# Shaping a minibinder against the ribonuclease P protein component

The target is the ribonuclease P protein component from Alcaligenaceae.

Target sequence: MNTARATFSSAARLLRPSEYVAALKGRRVAKGALFVVSTPRGGANSPQPRLGLIIGKKQAKRAVTRNTIKRIIRESFRLQQNRLPNRDIVFRLHAKIEPCTLTALKKQVRQEADTLLKQVTKC

Starting binder sequence: DEDEDEDEDEDASDVIENEADERLYKRMERLLQRYYRTLMRYKRQRQYRRMRRLRRRYRRYFRRNAGKFRGFFLMLINALTDEVADMQ

This is the structural model for those sequences.
């Protein structure tokens, strides 16, 4: 189970500053308790979906927390990549992360990321 | 570094209300693109100390010169830096 889908992660990263800006100024396509998901306006501009992440220190003070959140969202994206539209997708953490166990955090973040990405596939 | 990180959590306004805002925003966006290209070069050369210095220099510049867009661009600098640092 550990090998089949790993090849897409580097090509699917949002790389250019203007692409982050375009998505953030574009349309909010999904929102949950923790994250807002945005895409640029207009049609598809890339041959594949791409992911950008904004996980600020104000919302998640500890680096281990921010890194955990990022890894989980990337994994959720990778597993759904074939269903996503060919658009840039930016997740932004908007809610403050309250102290909790790492296990509880992982579960909450994964459940929301899966839900929000499912909503993006319906756009 | 920690004090600079807290600065990035400031108001992230990106509202353009006039022509002066538009000129400032475009100038800052172009500088952010230059930051990104230099950061990528240092990453590929494995010059991690230079990457950290570059981030500090650019964040200081944006803090002083980005006006109302300061929080927005500081947030983007950190997001881009994290992405580049996580690349293999």
């Amino acid at each position: 189970m550990n090998t089949a889908r790993a090849t897409f992660s580097s090509a699917a990263r949002l790389l250019r500053p203007s692409e982050y800006v375009a998505a953030l100024k574009g349309r909010r396509v999904a929102k949950g308790a923790l994250f807002v998901v945005s895409t640029p306006r207009g049609g598809a501009n890339s041959p594949q979906p791409r992911l950008g992440l904004i996980i600020g220190k104000k919302q998640a003070k500890r680096a281990v927390t921010r890194n955990t959140i990022k890894r989980i969202i990337r994994e959720s994206f990778r597993l759904q990549q074939n269903r996503l539209p060919n658009r840039d997708i930016v997740f932004r953490l908007h809610a403050k992360i309250e102290p909790c166990t790492l296990t509880a955090l992982k579960k909450q973040v994964r459940q929301e990321a899966d839900t929000l990405l499912k909503q993006v596939t319906k756009c | 570094d920690e004090d600079e990180d807290e600065d990035e959590d400031e108001d992230a306004s990106d509202v353009i209300e006039n022509e002066a805002d538009e000129r400032l925003y475009k100038r800052m966006e172009r500088l952010l693109q230059r930051y990104y290209r230099t950061l990528m070069r240092y990453k590929r050369q494995r010059q991690y100390r230079r990457m950290r210095r570059l981030r500090r220099r650019y964040r200081r510049y944006f803090r002083r010169n980005a006006g109302k867009f300061r929080g927005f661009f500081l947030m983007l600098i950190n997001a881009l830096t994290d992405e580049v640092a996580d690349m293999q």

All structures and binding effects here are computed estimates that only experiments could confirm.

## Helix 3 and the N-terminal loop

In step 1, predicted binding with E83Y worsens. E83, on binder helix 3, forms salt bridges with target R13 and R74. Tyrosine removes the negative charge and brings a bulky ring, which may fit poorly near these arginines. The variant cannot be placed on the target with confidence, so this reading rests on the old contacts. The starting design remains the running best.

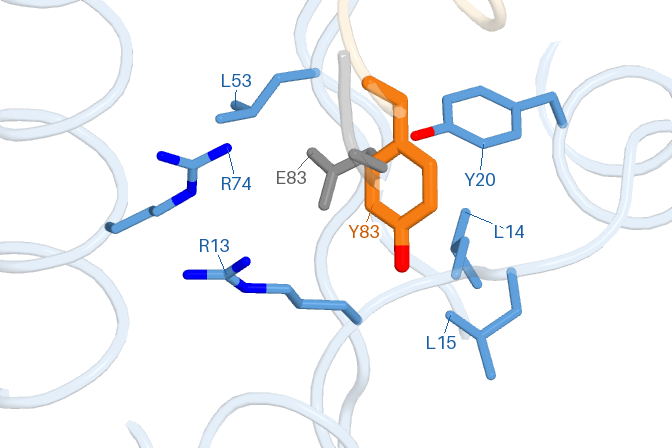
E83Y is shown with target R13, L14, L15, Y20, L53 and R74, with the old side chain in gray, the new one in orange and target residues in blue. Each close-up shows one of several predicted models, with close polar atoms joined by dashes; the text counts only contacts that most of the models share.

In step 2, L76S, when placed in the running best, shifts predicted binding unfavorably. L76 on helix 3 rests against target Y20 and L24. Serine is small and polar, so it probably leaves this hydrophobic patch poorly covered, although no reliable structure shows it. Leucine stays.

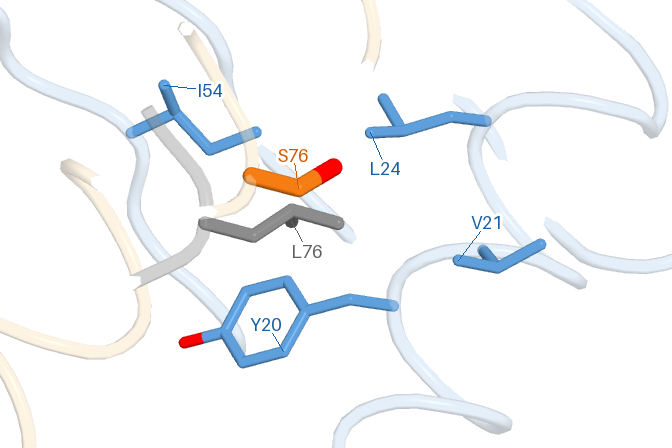
L76S is shown with target Y20, V21, L24 and I54.

Step 3 tries D9V, which here keeps predicted binding roughly steady. D9 lies in the binder's acidic N-terminal loop and only grazes target K58, so its charge may contribute little. Where the valine variant sits is uncertain, and the mutation is not kept.

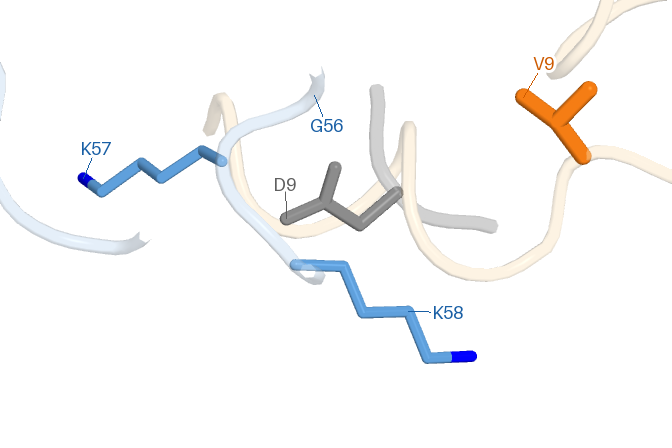
D9V, overlaid on the earlier design's pose, is shown with target G56, K57 and K58.

Step 4 combines L32E, Q33A, A79Q and D82P, and against the running best it likely loses on predicted binding. L32 and Q33 on helix 1 both lean on target P17. On helix 3, A79 brushes target Y20, L53 and I54, while D82 pairs with target K70. Glutamate puts a charge at a nonpolar contact, and proline both removes a charge and tends to break helices. The new arrangement is unclear, and no single mutation can be blamed. All are dropped.

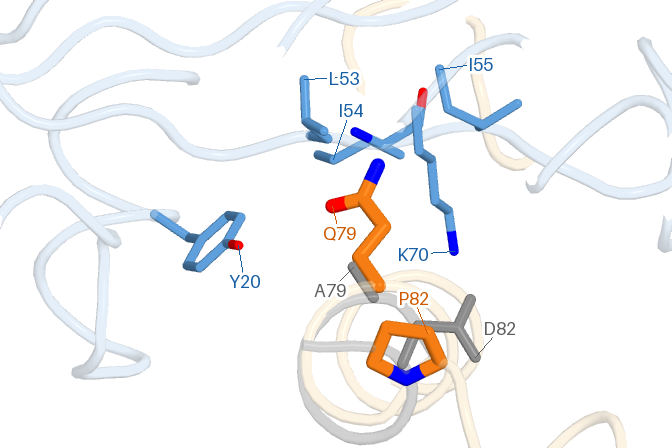
A79Q and D82P, overlaid on the earlier design's pose, are shown with target Y20, L53, I54, I55 and K70.

According to the prediction for step 5, D5W makes the binder no better or worse at holding the target. Neither side chain keeps a lasting contact from this loop position. Salt bridges appear elsewhere, from binder E4 to target K57 and from binder D86 to target K70, yet added contacts need not mean a better design. D5 stays.

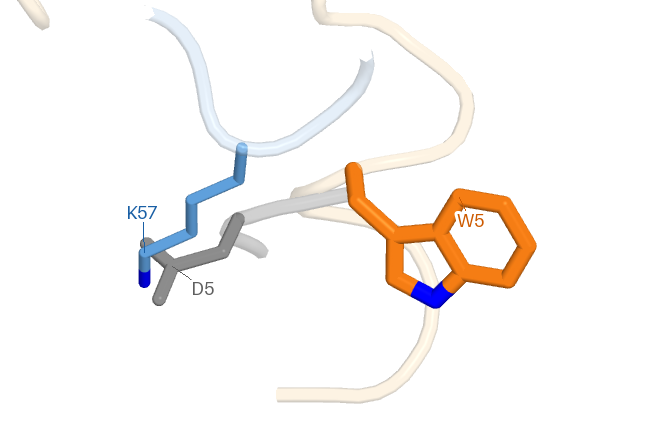
D5W is shown with target K57.

## The target-facing sides of helices 1 and 3

Under the Y25I variant of step 6, interaction with the target is expected to be disfavored. Binder Y25, on helix 1, lies against target V21 and K25. Isoleucine is hydrophobic but shorter and branched near the backbone, so it may not span the surface that a flat ring covers. There is no dependable model of the variant to check this against, and it is set aside.

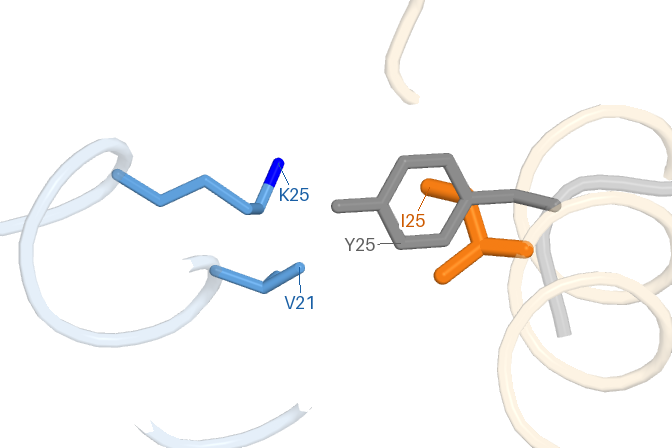
Y25I, overlaid on the earlier design's pose, is shown with target V21 and K25.

In step 7, predicted binding with D9E, Q33W, A79L and D82E worsens. Every replacement is larger than the original. The acids keep their charge but lengthen, at position 9 near target K58 and at position 82, which had bridged to target K70. Tryptophan adds bulk where Q33 meets target P17, as does leucine where A79 skims target Y20, L53 and I54. Crowding is plausible, but the complex is too uncertain to locate it. None is kept.

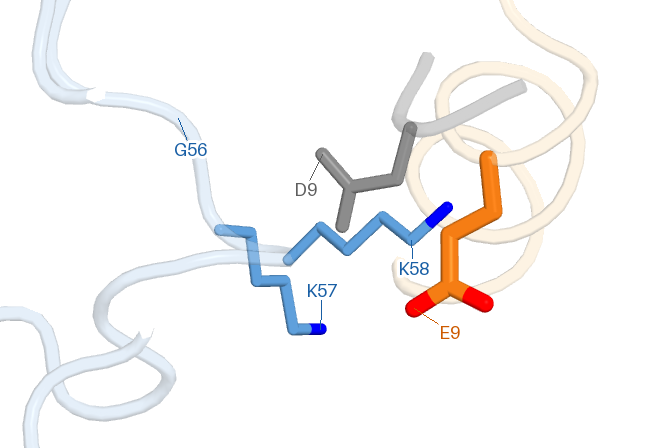
D9E, overlaid on the earlier design's pose, is shown with target G56, K57 and K58.

In step 8, D82A and D86L, placed together in the running best, move computed binding in an unfavorable direction. Both remove acids from helix 3, where D82 pairs with target K70 and D86 lightly touches target R13 and R74. Nonpolar side chains probably complement this basic patch less well, though their positions cannot be trusted or their effects separated. The starting design is still the running best.

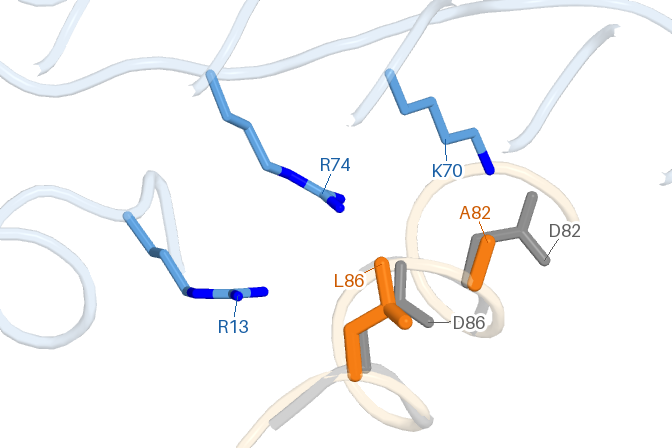
D86L and D82A, overlaid on the earlier design's pose, are shown with target R13, K70 and R74.

## Helix 1 opposite target P17, V21 and K25

Step 9 makes the mutation Y25F, which here raises predicted binding by a large margin. Phenylalanine sits against target V21 and K25 just as tyrosine does, so the contacts alone do not explain the gain. One inference is that a ring suits the valine and the hydrocarbon stem of the lysine, while tyrosine's hydroxyl is costly to shield from water. That would also fit the result for isoleucine, which has no ring. Y25F is carried forward.

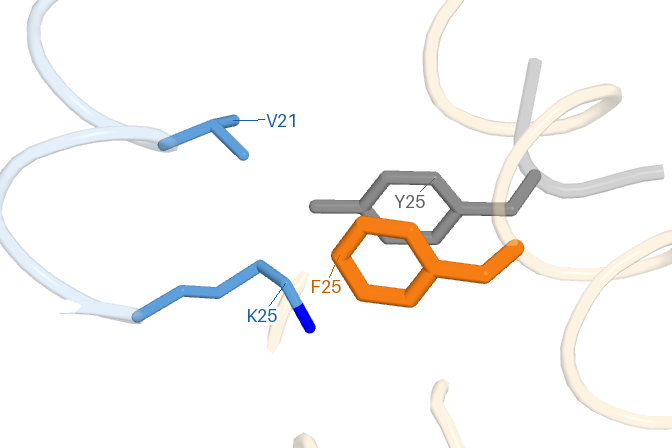
Y25F is shown with target V21 and K25.

Against the running best, E29M in step 10 likely wins on predicted binding. E29 on helix 1 touches target V21, whereas methionine reaches both V21 and P17. A flexible, uncharged side chain seems a better match for these nonpolar neighbors than a carboxylate. Binder D86 also gains a salt bridge with target R74. E29M joins the running best.

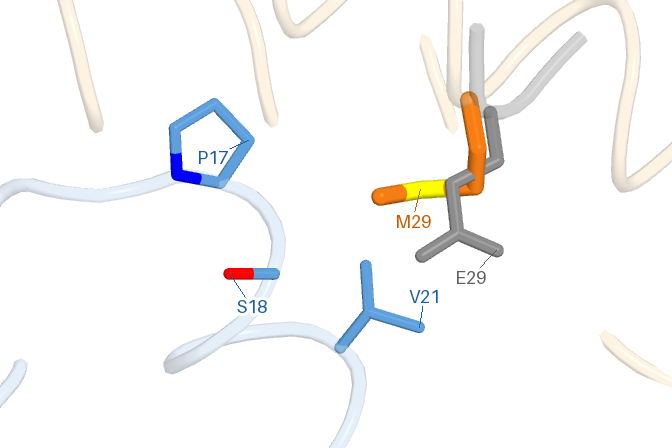
E29M is shown with target P17, S18 and V21.

According to the prediction, Q33D in step 11 leaves the binder about as good at holding the target as before. Glutamine rests on target P17, and the shorter aspartate hardly reaches it. This helix 1 contact appears dispensable, perhaps because binder M29, L32 and Y36 already surround the proline. The running best is unchanged.

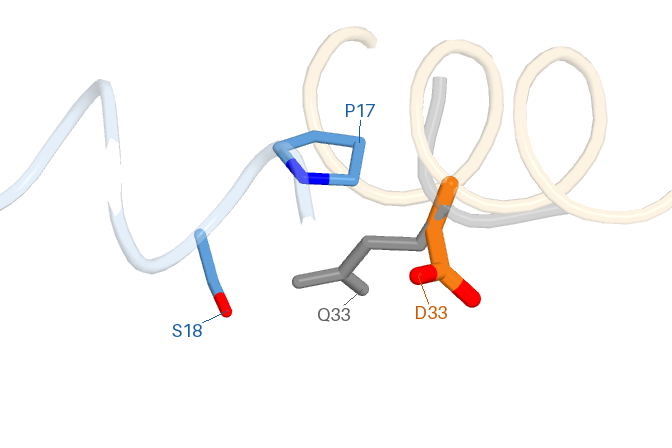
Q33D is shown with target P17 and S18.

Under the step 12 variant, carrying I16F, F25Y, Y36F and M87D, interaction is predicted to be strongly disfavored. Binder loop position 16 grazes target K25 before and after, and F36 on helix 1 preserves tyrosine's contacts with target L15, R16 and P17. The restored Y25, however, now only skims target V21 and K25. In the C-terminal loop, M87 had rested on target L15, while aspartate merely brushes target S10 and R13.

A backbone hydrogen bond also forms between binder E83 and target R13, and another disappears between binder D14 and target K25. Step 9 makes F25Y a reasonable suspect, but the other mutations may share the cost. The set is discarded.

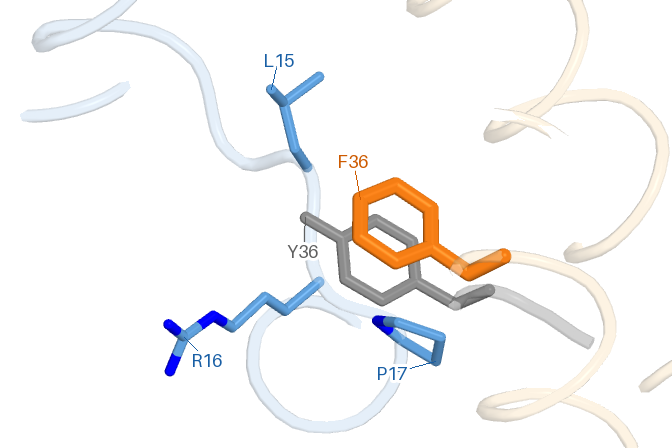
Y36F is shown with target L15, R16 and P17.

## Helix 3 opposite target K70 and R74

In step 13, predicted binding with D82W worsens sharply. Position 82 now changes alone, exchanging the acid that pairs with target K70 for a large neutral ring. Lost charge pairing, added bulk or both could be responsible, and no trustworthy placement emerges to distinguish them. A preference for a short acid would also fit the losing combinations with proline, glutamate and alanine here. D82 stays.

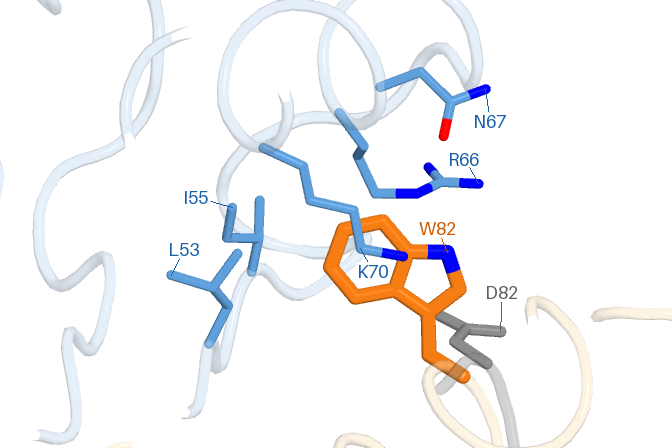
D82W is shown with target L53, I55, R66, N67 and K70.

Against the running best, A79Y with E83V in step 14 likely loses heavily on predicted binding. Binder A79 by now nestles against target I54, where there may be no room for tyrosine. E83 bridges to target R13 and R74, while valine has no polar group and is less suited to a helix. Either change could do the damage, and the variant's contacts remain unresolved. Neither is kept.

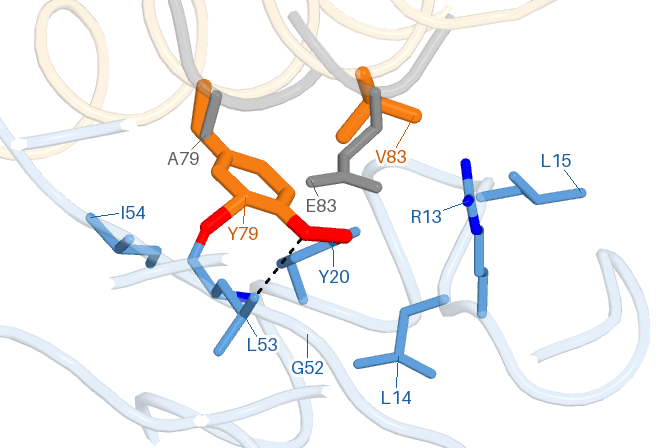
A79Y and E83V are shown with target R13, L14, L15, Y20, G52, L53 and I54.

Step 15 pairs G71K with E83Q, and here the pair raises predicted binding. Position 71 on helix 3 has no stable target contact either way, although replacing glycine may steady the helix. Q83 gives up the salt bridges with target R13 and R74, instead lying against target L14 and hydrogen bonding to the backbone of L15. Its amide can donate a hydrogen bond, which a carboxylate cannot.

The surrounding contacts shift too. Binder M40 meets target L14, binder A79 meets target Y20, and binder D86 pairs with target K70. Meanwhile binder Y36 and M87 leave target L15, and binder M75 leaves target R92. Neither mutation is tested alone, but position 83 evidently can do without a charge. Both are carried forward.

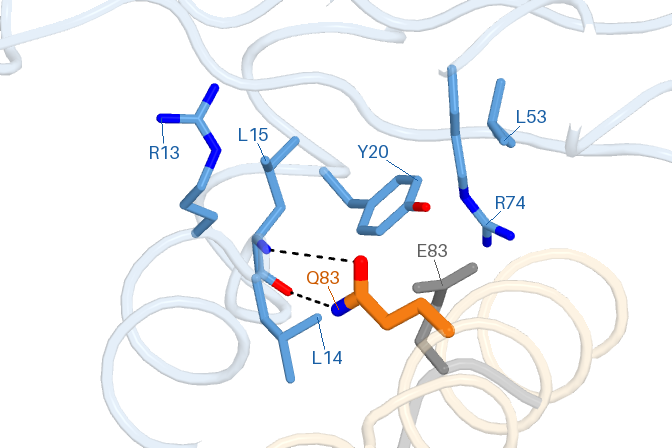
E83Q is shown with target R13, L14, L15, Y20, L53 and R74.

In step 16, Q83N likely loses to the running best on predicted binding. Asparagine has the same amide on a chain one carbon shorter. It trades the contacts with target L14 and L15 for hydrogen bonds to target Y20, R74 and the backbone of L53. Binder Y36 and M87 return to target L15, but binder M40 and M87 lose target L14, and binder A79 loses target Y20. Glutamine's reach may support nonpolar packing that is worth more than these hydrogen bonds. Q83 stays.

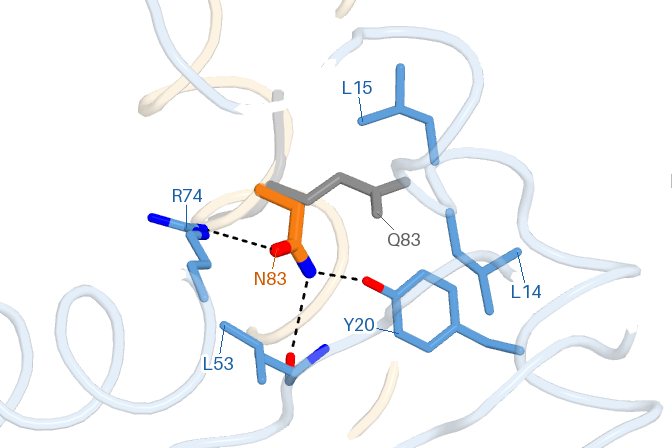
Q83N is shown with target L14, L15, Y20, L53 and R74.

## The loops and the rim of the interface

According to the prediction for step 17, A12P and D14V make the binder much worse at holding the target. Neither loop residue has a persistent contact in the running best. Afterward, P12 grazes target R92 and V14 touches target K25, while binder E10 gains a backbone hydrogen bond with target R92 and binder M75 settles against that arginine. Binder M40 and M87 again lose target L14, which may matter, but the contacts do not readily explain so large a drop. Both mutations are rejected.

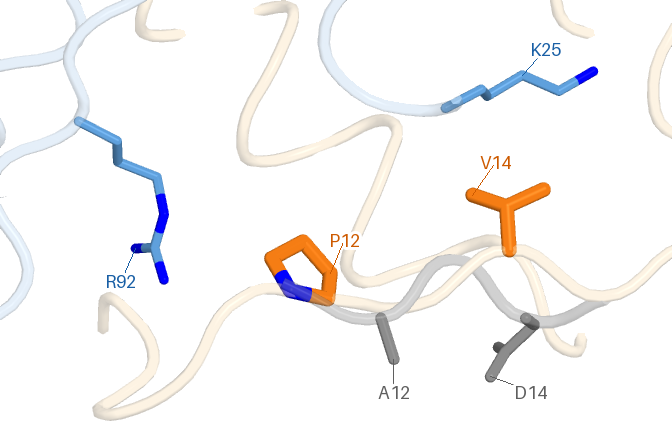
D14V and A12P are shown with target K25 and R92, with the old binder overlaid on the new pose.

Under the step 18 variant, with D21E, Q33D, Q47L and R55K, interaction is predicted to be favored. Binder positions 21 on helix 1, 47 in a loop and 55 on helix 2 make no sustained target contact before or after. D33 loosens the contact with target P17, as it did in step 11, where it was about neutral alone. These contacts do not account for the gain, and the mutations are kept as a group.

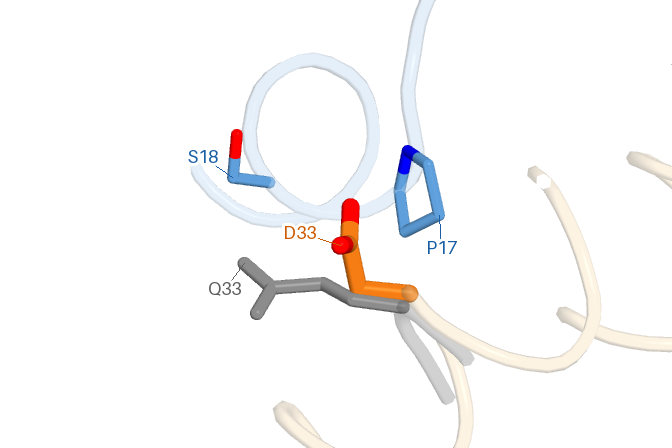
Q33D is shown with target P17 and S18.

## The interface as a whole

The overall best design carries D21E, Y25F, E29M, Q33D, Q47L, R55K, G71K and E83Q. It is predicted to bind far better than the start, and its interface is modelled with confidence.

Its sequence: DEDEDEDEDEDASDVIENEAEERLFKRMMRLLDRYYRTLMRYKRQRLYRRMRRLKRRYRRYFRRNAGKFRKFFLMLINALTDQVADMQ

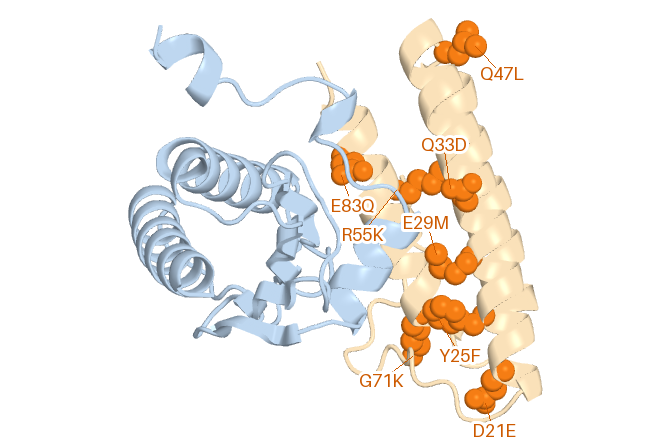
The whole final complex is shown with the target in pale blue, the binder in pale orange and side chains that differ from the start as orange spheres.

The predictions favor hydrophobic cover for the target surface around P17, Y20, V21 and L24. On binder helix 1, that means phenylalanine at 25, in preference to tyrosine or isoleucine, and methionine at 29, with L32 and Y36 also enclosing target P17. Position 33 tolerates a shorter side chain. On helix 3, F72, L76, A79 and L80 continue this cover, and M75 meets target I54. Serine at 76 is disfavored, and alanine is the safer choice at 79, although larger residues there appear only in combinations.

Near the end of helix 3, the predictions favor glutamine at 83, reaching the backbone of target L15 while binder M40 and M87 close around target L14. They also favor aspartate at 82 and, on less direct evidence, at 86, which pairs with target K70 and R74 in the final model. In that model the acidic loop contributes as well, with binder E8 hydrogen bonding to the backbone of target K57 and K58, and binder D14 pairing with target K25.

The predictions argue against large rings at binder positions 82 and 83, shortening the amide at 83, removing the acids at 82 and 86 together, and combining proline at 12 with valine at 14. Overall, they favor a continuous nonpolar face, edged by acids and an amide of suitable length.